Engineer: The target is a toxin from an uncultured bacterium, possibly just one domain of it: MKYLDWDEKKNQKLISERGISFEEIKVAMESGKILDNFDHSNQTHYPGQKIMAVEINGYVYLVPYVEEKKKYFLKTIIPSRKATKKYLRR

The starting design is an 89-residue minibinder: MTEEELKKAGKELIEKYRKELKEAKGDRKKLAKLLLEMADESDIDMSAFIDYAIEKIEKGIPFDEELKKRAKEDYGDFSELFDILIEVQ

This is the structural model for those sequences.
């Protein structure tokens, strides 16, 4: 798996506003909790962006990212009720 | 579905709910109920944005230009729906 990177300012906002961090996403990914990987639906505004569906504690998060030659750059962490139902059948 | 098909479906869904959202202006309970119905009909990306909007309504956080900018960073271009929410809150 390529090196993971992110904007630490964004990470701090996610922690304060949503109680979830890129470090927690990294741990989940390293623990085999990536449920799906697909292209961002809006390629016009987000060319080359992909989305990982990641499970943490029974809930699914959508993680938009950009794949670069040597790293994945994580953009944000989005809790998703619909993805939780889809991937965990809840 | 293609990117164009998803954009069209999202726009059609906004048009389907536009009148009811405007009629619910100032009624946070009715707005949240309508948004829940809307989220059930939407794709994963749009439903995630709508869930975010419902959370803000439930927490009493106003829809303003600062929240719009933050939402755009995470969820992408749902500005048309966001502008309706600014109007009707």

How does it sit?

Analyst: Every structure and effect here is a computational prediction, judged at the interface rather than measured. Binder E3, on helix 1, lies against the target's S41–T44 loop, and binder D45 hydrogen-bonds to target S41. The backbone of binder A39, D40 and S42 hydrogen-bonds to target K82, while helix 3 rests on target L62, R81 and K82. Helix 4 meets target K10, E17, R18, Y46, T76 and I78.

Engineer: What does I44V/D51G do to the binder?

Analyst: Computed binding goes down, and the design has no reliable placement. I44 originally packs against target L62 and K82, and D51 forms a salt bridge with target R81. Valine has less reach, and glycine gives up the charge and favors helices less, so either could be responsible. The start remains the working design.

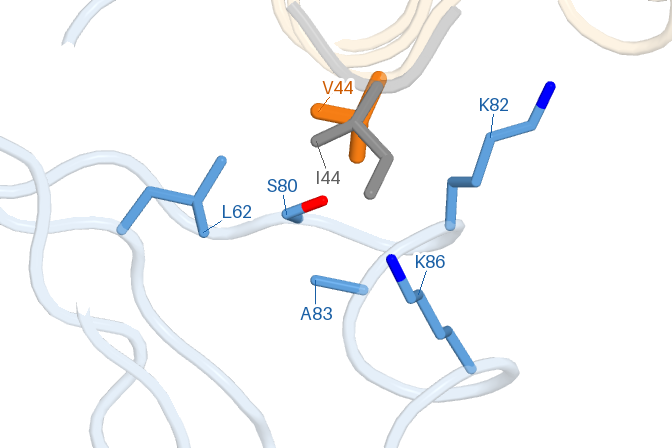
I44V overlaid on the earlier pose near target L62 and K82, with the old side chain gray, the new one orange and target residues blue. Throughout, dashed lines are the polar contacts of just the one model drawn; a bond that most other predictions lack is treated as absent in the text.

Engineer: And S42W/S47W?

Analyst: That is a predicted loss, with the binding position left uncertain. Both serines sit at target K82, S42 through a backbone hydrogen bond and S47 through packing. Tryptophans may be too bulky for such close quarters.

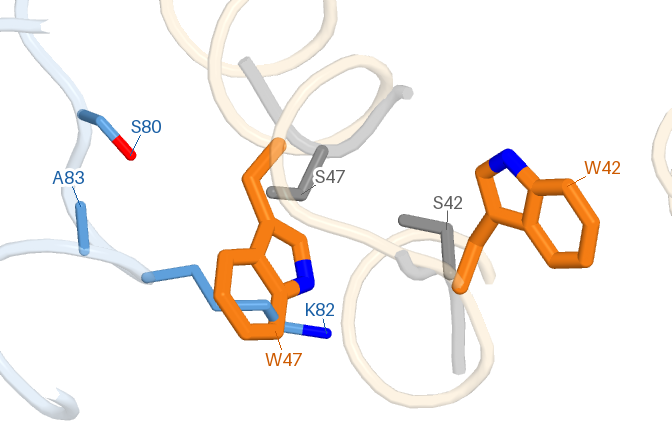
S42W/S47W overlaid on the earlier pose beside target S80, K82 and A83.

Engineer: How does D74N/Y75I fare?

Analyst: It is expected to reduce affinity, and no dependable complex emerges. D74 pairs with target K10 and R18 and hydrogen-bonds to T76, while Y75 hydrogen-bonds to target R18 and packs against I78. Asparagine lacks the charge and isoleucine the hydroxyl, so both plausibly weaken the hold on R18.

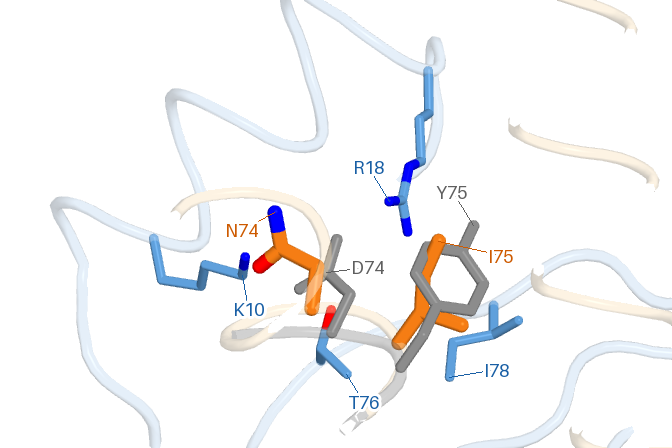
D74N/Y75I overlaid on the earlier pose with target K10, R18, T76 and I78.

Engineer: What about R70Y/D74T?

Analyst: Computed binding drops, and the docking is unresolved. R70 forms a salt bridge with target E17, beside D74's bridges to K10 and R18. Both replacements are neutral, so they probably undo this matching of charges.

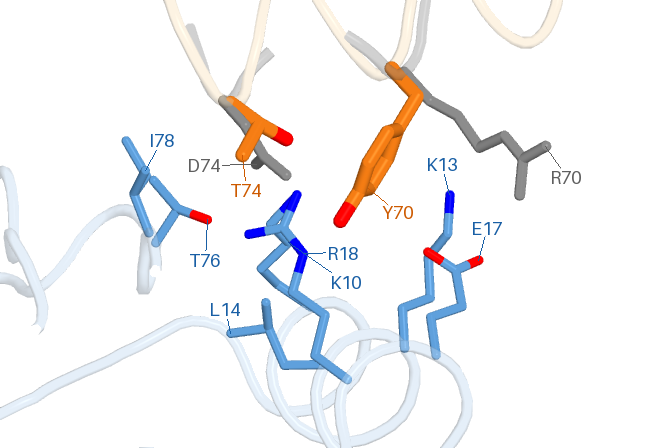
R70Y/D74T overlaid on the earlier pose facing target K10, E17 and R18.

Engineer: What follows from I44P/G76P?

Analyst: A predicted loss, without a trustworthy pose. Proline could distort helix 3 where I44 meets target L62 and K82. It also restricts the loop at G76, which only grazes target Y46.

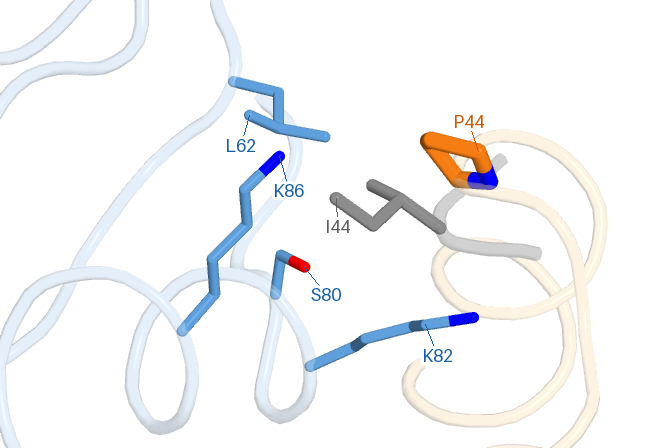
I44P near target L62, S80 and K82.

Engineer: And E3D/R70K?

Analyst: These substitutions are expected to reduce affinity, and the binder's position is in doubt. Both keep their charge, so geometry may matter. Aspartate may fall short of E3's hydrogen bonds to target Q43 and T44, and lysine may not reproduce arginine's pairing with target E17.

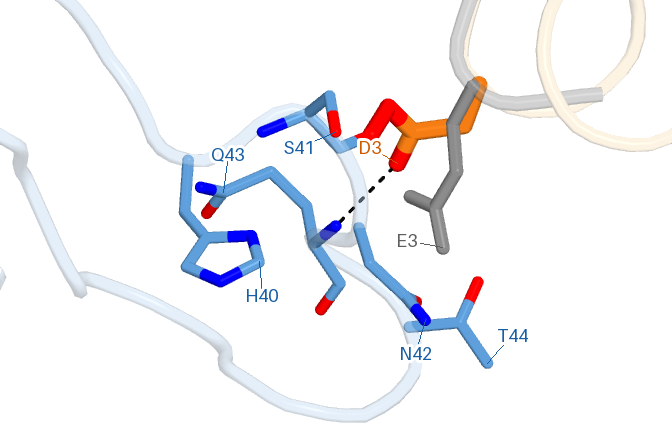
E3D beside the target loop from H40 to T44.

Engineer: What happens with K7Y/D74Y?

Analyst: Computed binding falls, with no clear binding mode. K7 only brushes target T44, so D74 is the likelier cause, though it isn't tested alone. Tyrosine puts a large neutral ring where a carboxylate paired with target K10 and R18.

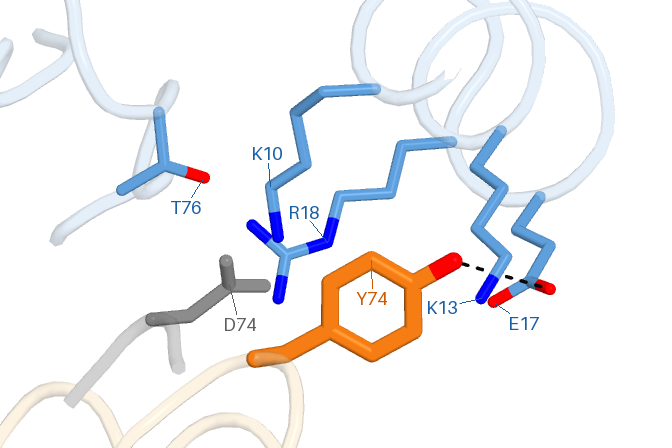
D74Y among target K10, R18 and T76.

Engineer: How about E3F/D74G?

Analyst: The pair gives a predicted loss and no settled placement. Phenylalanine's ring cannot make E3's hydrogen bonds to the target loop, and glycine cannot make D74's salt bridges. Polar anchors at separate sites are removed together, so their shares are unknown.

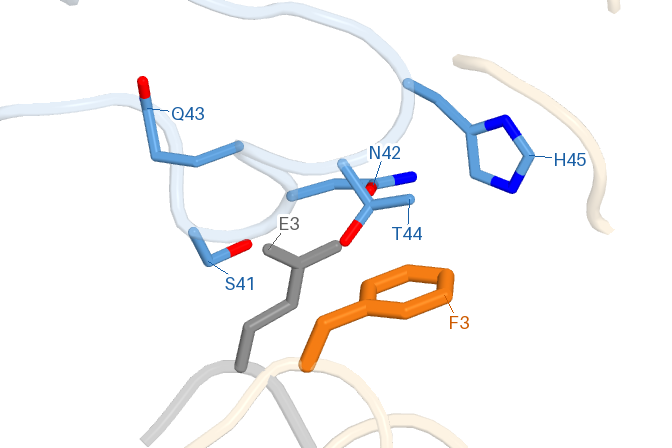
E3F next to target S41, N42, Q43 and T44.

Engineer: What does E15K/I44P give?

Analyst: It is expected to reduce affinity, and the arrangement of the complex is uncertain. E15 has no lasting target contact. Proline again replaces the isoleucine against target L62 and K82, which makes it the stronger suspect.

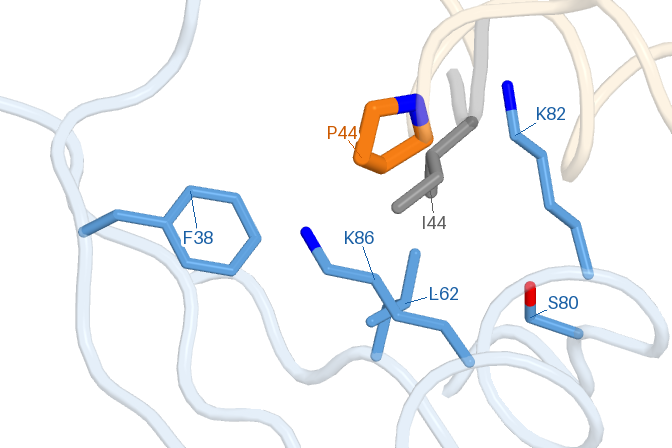
I44P with target F38, L62 and K82.

Engineer: And L6H/Y52R?

Analyst: Computed binding goes down, with no convincing fit. L6 only skims target S41, and Y52 target R18, so lost contacts explain little. An arginine might be repelled by target R18, or either substitution might disturb the binder's own packing.

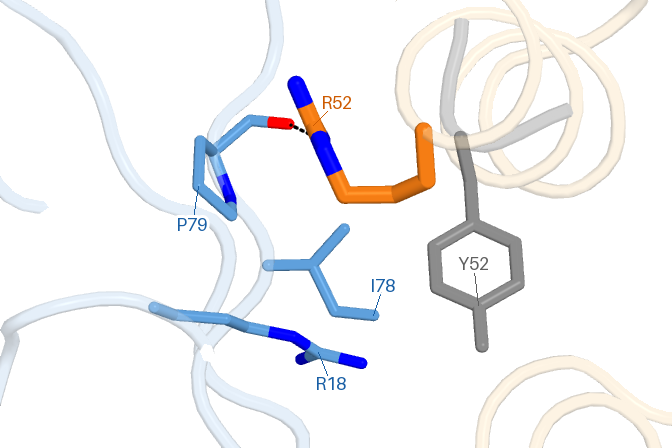
Y52R near target R18, I78 and P79.

Engineer: What comes of E3Q/D45M?

Analyst: A large predicted gain, and this becomes the working design. Q3 keeps hydrogen bonds to target T44 and the Q43 backbone, but loses T44's backbone bond and packing. M45 trades aspartate's hydrogen bond with target S41 for packing against I51. Binder L6 now packs on target S41, and binder I44 on target A83. Methionine's flexible, nonpolar side chain plausibly suits I51, although the two substitutions aren't separated.

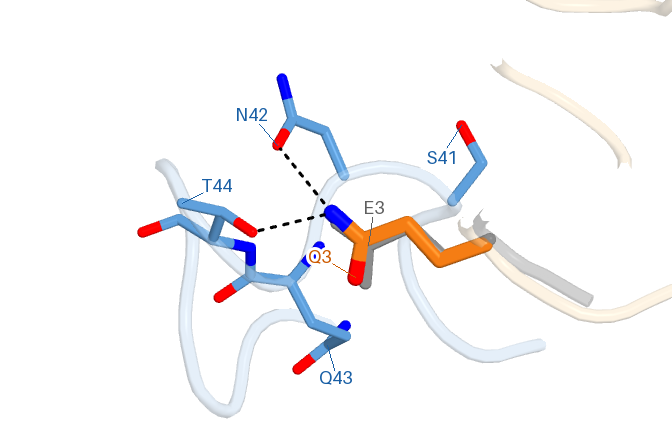
E3Q against target S41, N42, Q43 and T44.

Engineer: From there, what does Q3E/E66A do?

Analyst: Computed binding goes up, so it takes over as the working design, still carrying M45. The restored E3 regains its packing and backbone hydrogen bond with target T44. Position 66 has no steady target contact before or after, yet binder E73 gains salt bridges to target K10 and K13. Removing a nearby negative charge may help E73 settle there, but either substitution could account for the improvement.

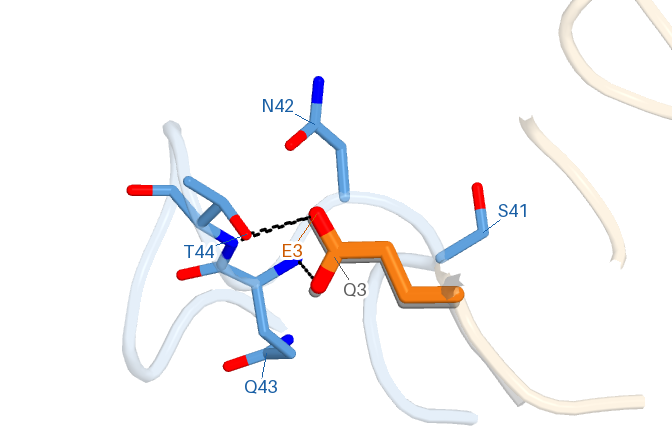
Q3E alongside target N42, Q43 and T44.

Engineer: What about E20L/P62I?

Analyst: Computed binding is essentially unchanged, and the working design stays. Neither position holds a contact with the target, before or after. Binder I44 picks up packing against target F38, with no evident benefit.

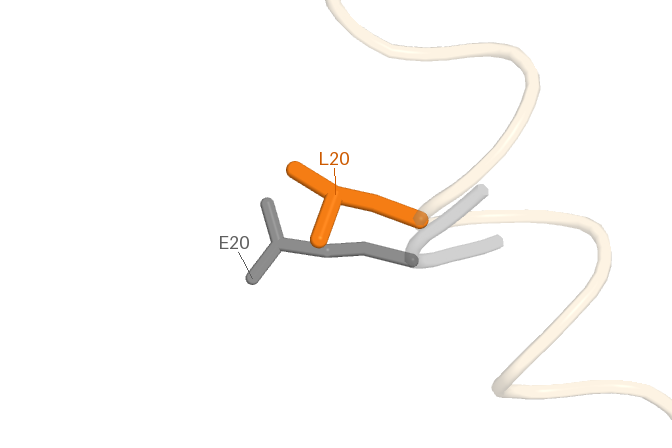
E20L, with no target residue close enough to be drawn.

Engineer: And M46H/F82I?

Analyst: That is expected to reduce affinity sharply, so it is not kept. Neither position has a steady target contact in either form. Binder E73 nevertheless loses its bridges to target K10 and K13, and E3 its packing on target Q43, though D51 gains a hydrogen bond to target R81's backbone. My inference is that M46, F82 or both support the fold that positions the interface.

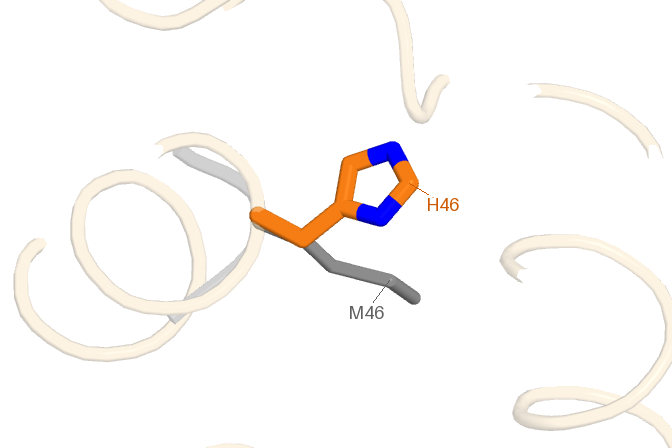
M46H, with no target residue near enough to show.

Engineer: How does A48G/K72R do?

Analyst: It brings a predicted loss. A48 lightly touches target I78 and P79, whereas glycine grazes only I78. R72 adds a faint contact with target H45 to the one with Y46, and binder I44 packs on target F38. These small shifts don't clearly explain the result, though glycine may loosen helix 3.

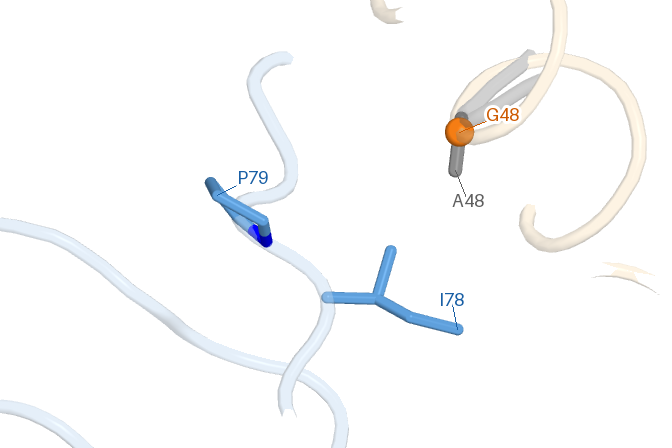
A48G near target I78 and P79.

Engineer: What is the effect of S47P/A48G?

Analyst: Computed binding goes down steeply, and the binder can no longer be placed reliably. Proline next to glycine probably destabilizes helix 3, just where S47 meets target K82 and A48 approaches target I78 and P79.

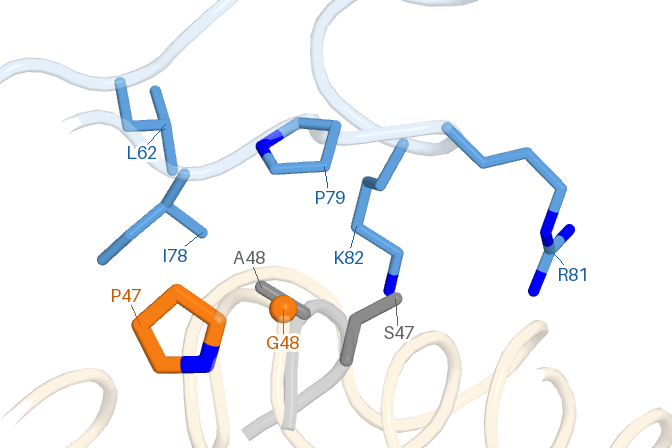
S47P/A48G overlaid on the earlier pose by target I78, P79, R81 and K82.

Engineer: And L6Q/Y75S?

Analyst: A large predicted loss. Q6 brushes target S41 much as leucine does. S75 gives up tyrosine's hydrogen bond to target R18 and its packing on I78, merely skimming target H40 and Y46. Binder E73's salt bridges vanish too. Serine seems too short for tyrosine's job, although L6Q may contribute.

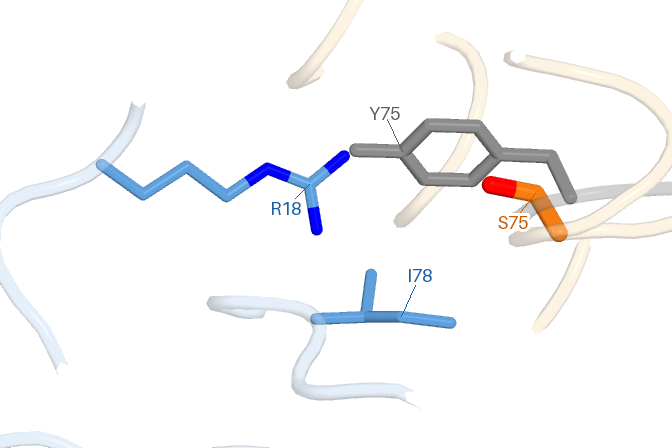
Y75S with target R18 and I78.

Engineer: What does A39I/Y52S do?

Analyst: It is expected to reduce affinity greatly, leaving no credible docked structure. A39's backbone hydrogen-bonds to target K82, and a branched side chain might crowd that approach. Y52 has only slight contact with target R18, but its ring may support the binder's own structure.

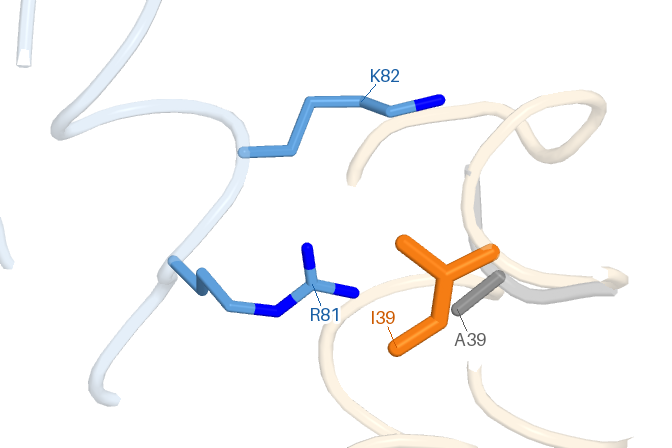
A39I overlaid on the earlier pose beside target R81 and K82.

Engineer: Which design comes out best overall?

Analyst: The one reached through E3Q/D45M and then Q3E/E66A. Position 3 ends where it began, so the net change is D45M/E66A, a large predicted gain over the start with a confidently modelled interface. Its sequence is: MTEEELKKAGKELIEKYRKELKEAKGDRKKLAKLLLEMADESDIMMSAFIDYAIEKIEKGIPFDEALKKRAKEDYGDFSELFDILIEVQ

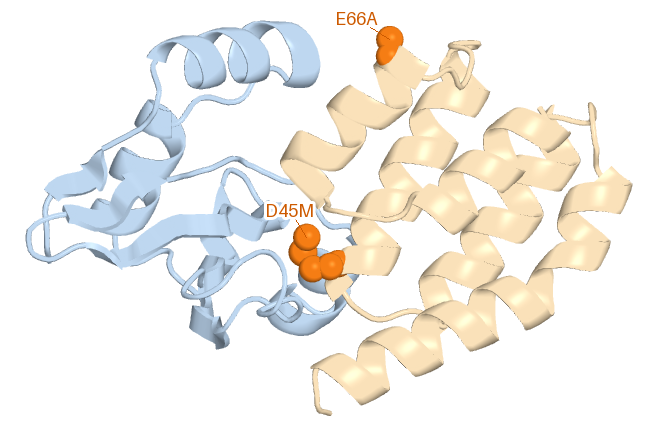
The final complex, with the target pale blue, the binder pale orange and the side chains that differ from the start as orange spheres.

Engineer: So what does this target want from a binder?

Analyst: The predictions favor matched charges around a nonpolar patch. On the binder, acidic E73 and D74 face target K10, K13 and R18, and acidic D40 and D51 meet target R81. Binder R70 pairs with target E17, despite sitting close to positive charges. Y75 offers a hydroxyl to target R18 and a ring to I78.

Nonpolar I44 covers target L62 and A83, and M45 reaches target I51. Small residues at binder 39, 42 and 47 appear to let target K82 come close. Position 3 favors a long polar side chain for target Q43 and T44, with glutamate in the best design and glutamine also workable.

The predictions argue against neutralizing D74, shortening E3 or Y75, adding bulk around target K82, and putting proline or glycine in helix 3. They also urge caution with binder residues such as M46, Y52 and F82, which may matter through the fold. Because the substitutions come in pairs, each single-position preference remains an inference.